Client: The patch I want to cover is mostly greasy: valines and methionines on strands, edged by loops rich in proline. A binder has to bury flexible, sulfur-bearing side chains without leaving gaps, and still satisfy the polar backbone exposed at the rims. The target is a DUF1579 domain-containing protein from Planctomycetota, and the binder is a 63-residue helical miniprotein.

Target sequence: MRSLVAAALVLVVAPGLARAQDPSPFPTPQKEHEWLNQFVGEWSAESECTPVPGQPPVKGKMEEKVRPLGGFWVISEGDAEMAGVKMQVVMTIGYSPEKKKYIGTWTDSMMPHMWHYEGTLDPSGKILTLEADGPSMLNPGKTAKYRDITEFKSRDERHFTSYIQDDKGEWVKIVSSVSRRKK

Starting binder sequence: SREEEFERVRETVREQAKIVLGENATPEVQEELDEKLEEMKKAGPRPAYVLMTLLFEIYKLKN

The two are predicted to dock like this:
Amino acid sequence: MRSLVAAALVLVVAPGLARAQDPSPFPTPQKEHEWLNQFVGEWSAESECTPVPGQPPVKGKMEEKVRPLGGFWVISEGDAEMAGVKMQVVMTIGYSPEKKKYIGTWTDSMMPHMWHYEGTLDPSGKILTLEADGPSMLNPGKTAKYRDITEFKSRDERHFTSYIQDDKGEWVKIVSSVSRRKK
Amino acid sequence: SREEEFERVRETVREQAKIVLGENATPEVQEELDEKLEEMKKAGPRPAYVLMTLLFEIYKLKN
């Protein structure tokens, strides 16, 4: 890693914080960043690949560790398997005040493509929907839209569903999972 | 190992083809899936990529 990051940490100290109601002129975490703290911790997930409704799914599992980064981001590292076939995942999620959207990246051990996600939190504050474009698993060589939906059922349980959009514009579920907090 | 994971891919793909396609999981269809598996295995992709690709192929054959 280049040392330019360390140079960027030289901050101008803002004088006079006696007015607690004034917004900070410098980057500080806001409510949308704080919402991401629900991800922090260690999780065990059971997952299913279910592209054909009503049929027995292909089962999988994942062990996940999520850590905060600077109050702006969460970083998830997962060790997953599907039918005993292993995969590793790294996902980063943040919030862009400029875009007014949640943002993130997904990388995994099976292909050299980084998914770039953007999305929104529903009004209830429970459901995060992220969308990205990436290589189509349905039509190799083409690009498809992906939609990932995360719902917190409680502090210790979250549900995840991932969809790919097919050529007819229909959303096809590709993975669903239930994650339960370990610690 | 890579070889053990490809055997699990093969087993899973064969099983899912029977479940999803039922009577349409003919020997010819199974042979086609096996041939695609071997082609990808020889070409170098990771077992997890091959598994997901073939599961989506079965989906497309159903629909």
């Amino acid at each position: 890693m280049r040392s330019l990051v360390a140079a960027a940490l030289v901050l101008v100290v803002a004088p006079g914080l006696a007015r607690a109601q004034d917004p900070s002129p410098f980057p500080t975490p806001q409510k949308e960043h704080e919402w991401l703290n629900q991800f922090v911790g260690e999780w065990s997930a059971e997952s299913e690949c279910t592209p054909v409704p009503g049929q027995p799914p292909v089962k999988g599992k994942m062990e996940e560790k999520v850590r905060p980064l600077g109050g702006f981001w969460v970083i998830s590292e997962g060790d997953a398997e599907m039918a005993g076939v292993k995969m590793q995942v790294v996902m980063t999620i943040g919030y862009s005040p400029e875009k007014k959207k949640y943002i993130g990246t997904w990388t995994d051990s099976m292909m050299p493509h980084m998914w770039h996600y953007e999305g929104t939190l529903d009004p209830s504050g429970k459901i995060l929907t992220l969308e990205a474009d990436g290589p189509s698993m349905l039509n190799p060589g083409k690009t498809a839209k992906y939609r990932d939906i995360t719902e917190f059922k409680s502090r210790d349980e979250r549900h995840f569903t991932s969809y790919i959009q097919d050529d007819k514009g229909e959303w096809v579920k590709i993975v669903s999972s239930v994650s339960r907090r370990k610690k | 190992s890579r070889e053990e994971e490809f055997e699990r891919v093969r087993e899973t793909v064969r099983e899912q083809a029977k479940i999803v396609l039922g009577e349409n999981a003919t020997p010819e269809v199974q042979e086609e899936l096996d041939e695609k598996l071997e082609e990808m295995k020889k070409a170098g992709p990771r077992p997890a990529y091959v598994l997901m690709t073939l599961l989506f192929e079965i989906y497309k054959l159903k629909n």

Consultant: Everything we discuss, structures and binding effects alike, is computed; it may be plausible, but none of it is measured. In the starting model, two binder helices do the work. The first runs along the target's Val85, Val58 and Pro56. The last, with the loop just before it, covers Met110, Met82, Met137 and Leu138. This start is the first parent sequence, and a swap joins the parent only if the design ranks higher.

Client: Take Y49V first. The binder's Tyr49 sits near the start of the last helix, with its ring against the target's Met111. What happens when the ring gives way to a small branched side chain?

Consultant: The design is a far poorer predicted binder, so tyrosine stays. Val49 touches the target's Met110 instead of Met111, and the binder's Arg8 shifts its hydrogen bond to the backbone of Gly84. The likely reason is lost size: valine has much less surface than an aromatic ring to lay against a methionine.

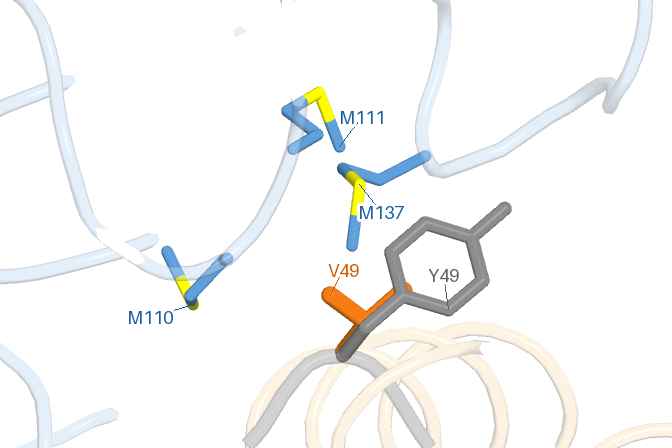
Y49V in close-up, with the old side chain in gray, the new one in orange and the target's Met110, Met111 and Met137 in blue. These views use one predicted model apiece and draw its polar contacts as dashes; the text counts only contacts that most of the models share.

Client: Next is K60R, towards the far end of the same helix. Lys60 hydrogen-bonds through its side chain to the backbone of the target's Leu138 and also lies against that leucine. Does another positive side chain serve as well?

Consultant: Predicted affinity is essentially unchanged, and the parent sequence keeps its lysine. Arg60 still lies against Leu138, adds contact with Pro140, and hydrogen-bonds to the backbone of Met137 instead. Both side chains are long and positively charged, which probably explains why one can stand in for the other.

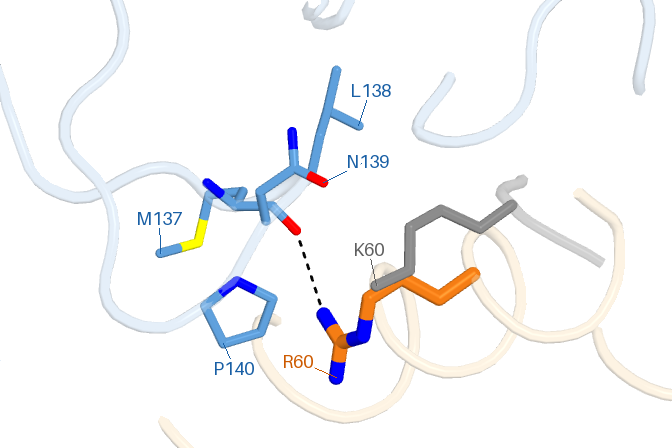
K60R beside the target's Met137, Leu138, Asn139 and Pro140.

Client: Then A48M. Ala48 is next to Tyr49, and its small methyl group touches only the target's Met110. What does a long, flexible side chain do there?

Consultant: This design is a better predicted binder, and Met48 enters the parent sequence. The new side chain reaches the target's Glu81, Met82, Val85, Met87 and Met110, while the binder's Met52 gains contact with Met137. Methionine is larger than alanine and nonpolar, so the gain plausibly comes from covering more of this greasy surface.

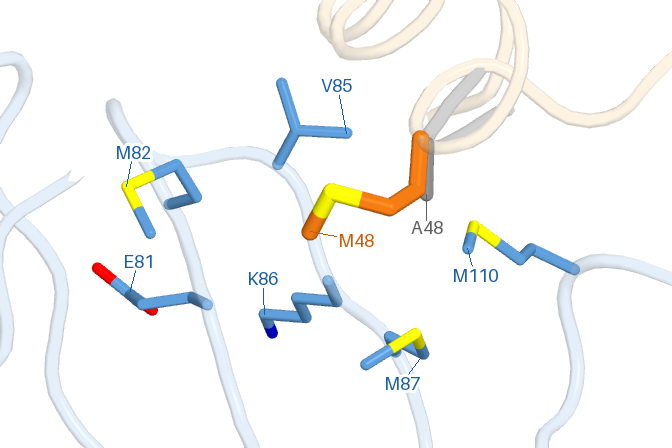
A48M beside the target's Glu81, Met82, Val85, Lys86, Met87 and Met110.

Client: With Met48 in place, consider R46Q. Arg46 is in the loop leading into the last helix and rests on the target's Met110. The swap removes a positive charge and some length.

Consultant: It ranks level with the parent, so arginine remains. Gln46 still rests on Met110. Further away, the binder's Val20 loses its contact with Gln55 and Lys62 loses Val52, with no visible cost in the prediction. The charge at position 46 seems to matter little, as the one direct contact survives without it.

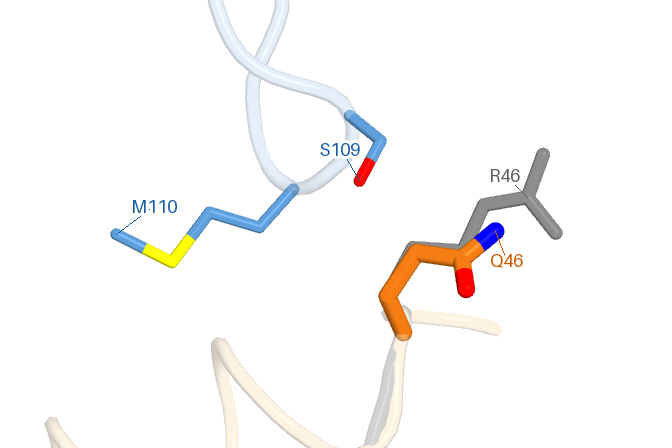
R46Q beside the target's Ser109 and Met110.

Client: Now the first helix, with E5G. Glu5 packs against the target's Val85, and its side chain hydrogen-bonds to the backbone of Lys86. Glycine takes the side chain away altogether.

Consultant: Predicted affinity decreases, and Glu5 stays. Gly5 makes only marginal contact with Val85 and cannot replace the side-chain hydrogen bond. The binder's Gln16 also loses its hydrogen bond to the backbone of Pro56. The simplest inference is that position 5 needs a side chain, though glycine can also loosen a helix, and this one swap can't separate the two effects.

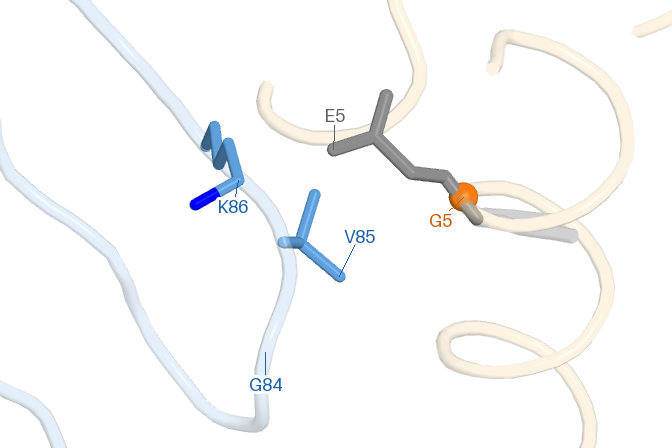
E5G beside the target's Gly84, Val85 and Lys86.

Client: That brings us to Gln16 itself, and Q16E. In the parent sequence its side chain hydrogen-bonds to the backbone of the target's Pro56 and lies against Val58. Glutamate is nearly the same size but carries a negative charge.

Consultant: The swap is expected to reduce affinity, so glutamine is kept. Glu16 still lies against Val58, but the hydrogen bond to Pro56 is gone, and the binder's Met52 loses touch with Met137. Since size hardly changes, the added charge is the likely culprit: it suits this mostly nonpolar spot less well than a neutral amide.

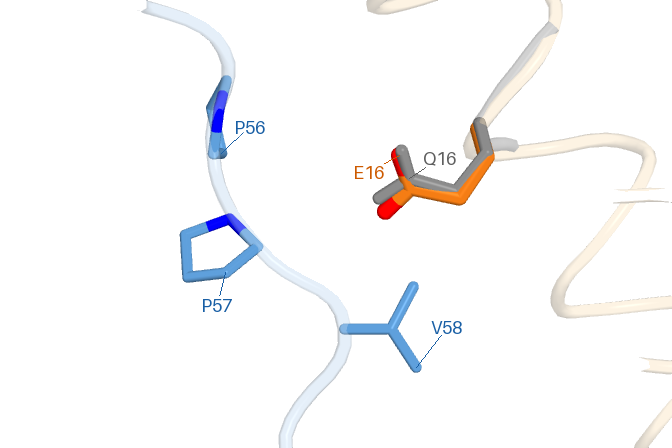
Q16E beside the target's Pro56, Pro57 and Val58.

Client: F56L goes back to the last helix. Phe56 is deep in the contact, its ring against the target's Met137, Leu138, Ile164 and Ile174. Leucine is also greasy, but smaller and not aromatic.

Consultant: The design ranks higher than its parent, and Leu56 is carried forward alongside Met48. Leu56 keeps Met137 and Leu138, gives up both isoleucines and picks up Pro51. Nearby, the binder's Leu55 gains Cys49 while Met52 loses Met137. The tally of contacts doesn't explain the gain by itself; perhaps the smaller side chain simply fits this crowded pocket with less strain.

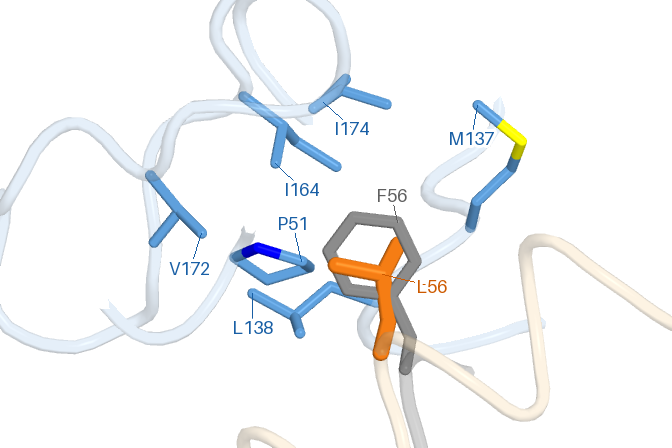
F56L beside the target's Pro51, Met137, Leu138, Ile164, Val172 and Ile174.

Client: One turn earlier on that helix is Thr53, which only grazes the target's Met137 and Pro140. T53V swaps its hydroxyl for a methyl group, so the side chain becomes fully nonpolar.

Consultant: Predicted affinity holds steady, and the threonine stays. Val53 makes fuller contact with both Met137 and Pro140, and the binder's Met52 touches Met137 again. Threonine and valine are almost the same size, so the change is modest, and the extra greasy contact earns no predicted benefit.

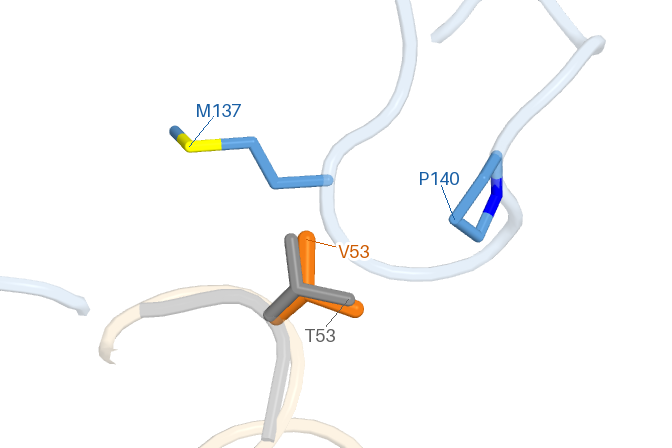
T53V beside the target's Met137 and Pro140.

Client: R8N is on the first helix. Arg8 packs on the target's Gly84, and its side chain hydrogen-bonds to that residue's backbone. Asparagine is polar too, but much shorter and uncharged.

Consultant: There is no real change in the ranking, so Arg8 remains in the parent sequence. Asn8 keeps the hydrogen bond to Gly84 but not the packing, and the binder's Met48 loses its contact with Lys86. Neither the charge nor the length of arginine appears essential here.

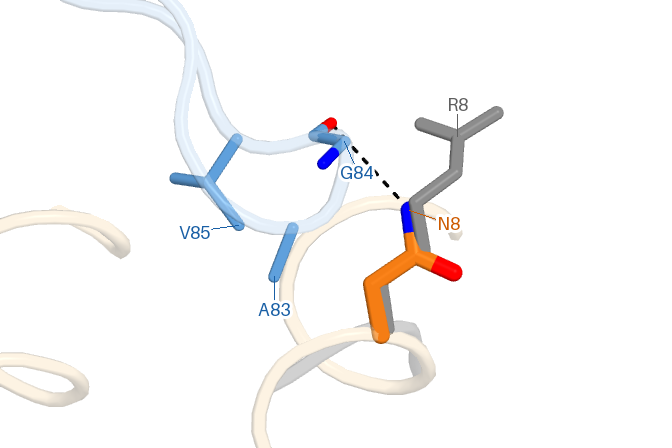
R8N beside the target's Ala83, Gly84 and Val85.

Client: Back to the loop for R46K. Arg46 still rests on the target's Met110, and this time the positive charge is preserved.

Consultant: The two rank alike, and arginine stays. Lys46 touches Met110 just as Arg46 does. Together with the glutamine design, this suggests that position 46 accepts any of several long, polar side chains able to lie over that methionine.

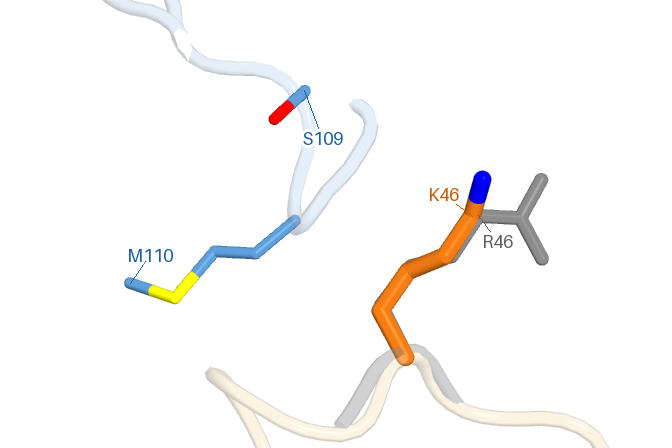
R46K beside the target's Ser109 and Met110.

Client: V9A trims a side chain next to Arg8. Val9 has only a glancing contact with the target's Val85.

Consultant: Predicted affinity stays about where it was, and Val9 is retained. Ala9 grazes Val85 in the same way. A residue with so little contact probably has little to lose when it shrinks.

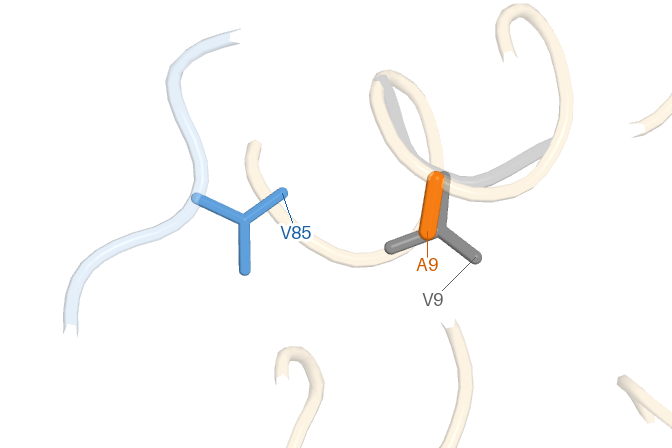
V9A beside the target's Val85.

Client: At the far end of the first helix is Val20, which lies against the target's Val52 and Gln55. V20M offers a longer nonpolar side chain, the same type that went in at position 48.

Consultant: Here it is a poorer predicted binder, and valine holds its place. Met20 keeps Val52 but loses Gln55. The added length finds no new partner, so the compact valine seems to suit this edge better.

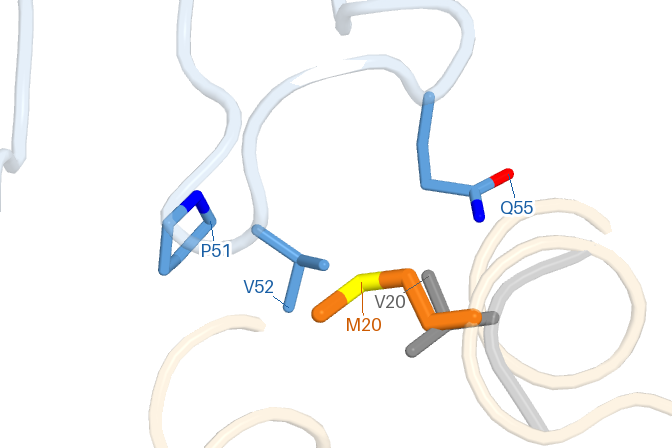
V20M beside the target's Pro51, Val52 and Gln55.

Client: Pro47 sits where the loop meets the last helix, just before Met48, and barely meets the target's Val85. P47L would put a larger greasy side chain beside a greasy surface.

Consultant: Predicted affinity falls sharply, so the proline stays. Yet Leu47 does pack on Val85 and Met110, and the binder's Tyr49, Met52 and Thr53 all gain Met137. Against that, Glu5 loses its hydrogen bond to the backbone of Lys86, and Arg8 loses its packing on Gly84. The contacts don't account for so large a drop; one possibility is that proline's rigid ring helps set the start of the helix.

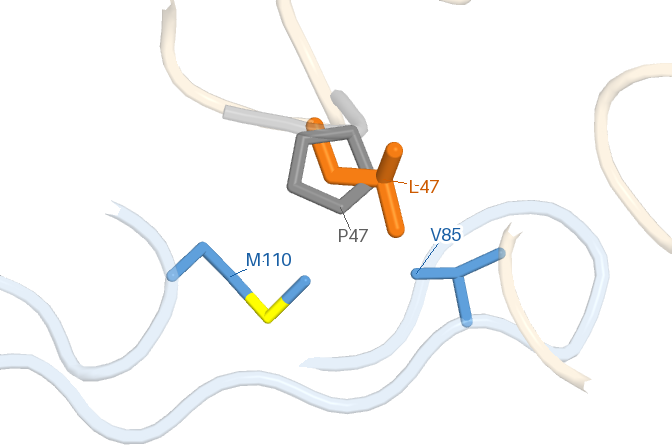
P47L beside the target's Val85 and Met110, with the old binder laid onto the new pose.

Client: Would a smaller replacement be gentler? P47V starts from the same proline, with the same slight contact with the target's Val85.

Consultant: It is again a far poorer predicted binder, and Pro47 stays. The model doesn't settle on a trustworthy placement for this design, so its contacts can't be read. The result still fits the idea that proline's rigidity matters more than its slight touch on the target.

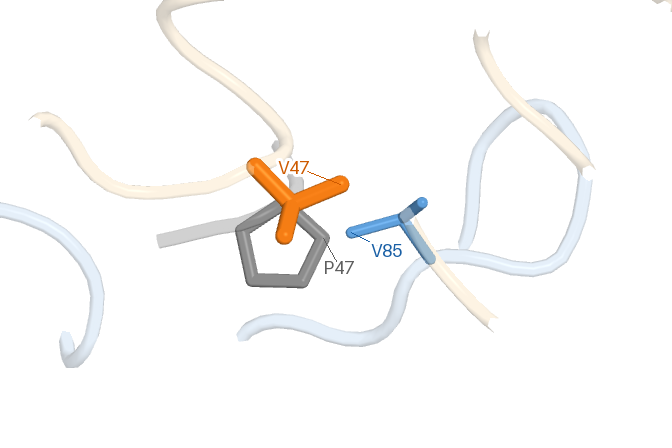
P47V beside the target's Val85.

Client: And P47W, which puts a broad aromatic side chain at that position, again in place of a proline that hardly meets Val85?

Consultant: This swap too is expected to reduce affinity severely, and the parent sequence is unchanged. Once more there is no reliable placement from which to read contacts. Leucine, valine and tryptophan differ widely in size and shape, so what they share, the absence of proline, is the likelier problem.

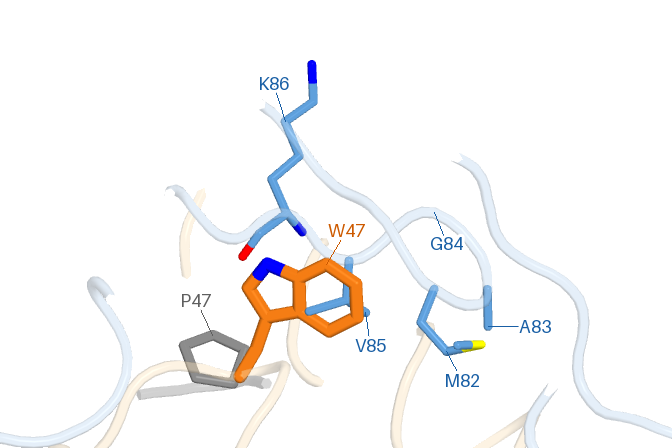
P47W beside the target's Met82, Ala83, Gly84, Val85 and Lys86, with the variant laid onto the earlier design's pose.

Client: Consider R8I. Arg8 offers its hydrogen bond to the backbone of the target's Gly84 and packs on that glycine; isoleucine gives up all polarity for a greasy, branched side chain.

Consultant: It ranks on a par with the parent, so arginine remains. Ile8 packs on Ala83 and Val85 instead, while the binder's Thr12 loses Ala83. New nonpolar contact may roughly offset the lost hydrogen bond, which would fit the tolerance already seen with asparagine.

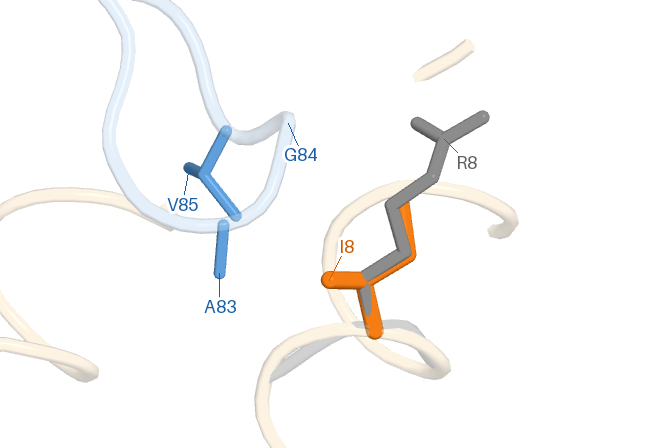
R8I beside the target's Ala83, Gly84 and Val85.

Client: Where does that leave the parent sequence?

Consultant: It is the best design overall, differing from the start by A48M and F56L. It is a far better predicted binder than the starting sequence, and its modelled interface is confident.

Final binder sequence: SREEEFERVRETVREQAKIVLGENATPEVQEELDEKLEEMKKAGPRPMYVLMTLLLEIYKLKN

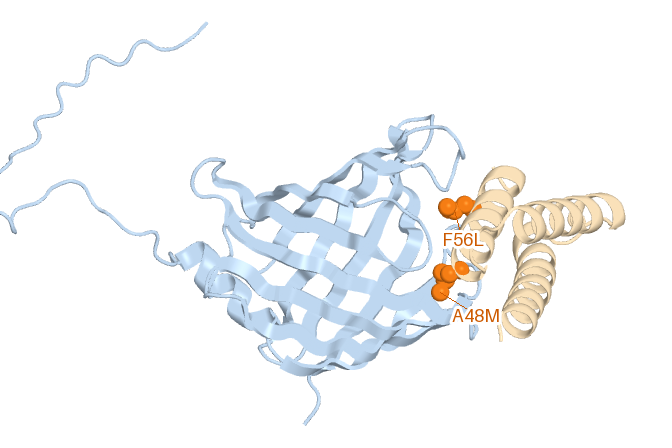
The whole final complex, with the target in pale blue, the binder in pale orange and the changed side chains, Met48 and Leu56, as orange spheres.

Client: So what does this target want from a binder?

Consultant: The predictions favor nonpolar side chains matched in size to each spot. At position 48, a long, flexible methionine spreads over the target's Met82, Val85, Met87 and Met110. At 56, leucine ranks above phenylalanine against Met137 and Leu138. At 20, valine ranks above methionine, so more length is not always an advantage. Tyr49 calls for a large aromatic side chain, at least compared with valine.

The polar rim is more selective than it looks. Glu5 and Gln16 each reach the target's backbone, and the swaps tried there cost predicted affinity. Position 60 works with lysine or arginine. Position 8 accepts arginine, asparagine or isoleucine, and position 46 accepts arginine, lysine or glutamine, so these two are sensible places to adjust other properties, such as solubility.

Avoid replacing Pro47: all three swaps there are predicted to be severely damaging, though the cause is inferred rather than seen in the contacts. Avoid a negative charge at 16 and a bare glycine at 5. Don't count on added contact alone, either, since T53V gains some without any predicted benefit, and P47L gains some and still ranks far lower.

Thr12, Ile19, Leu51, Leu55 and Tyr59 also line the modelled interface, but no swap tests them, so their importance remains an open question.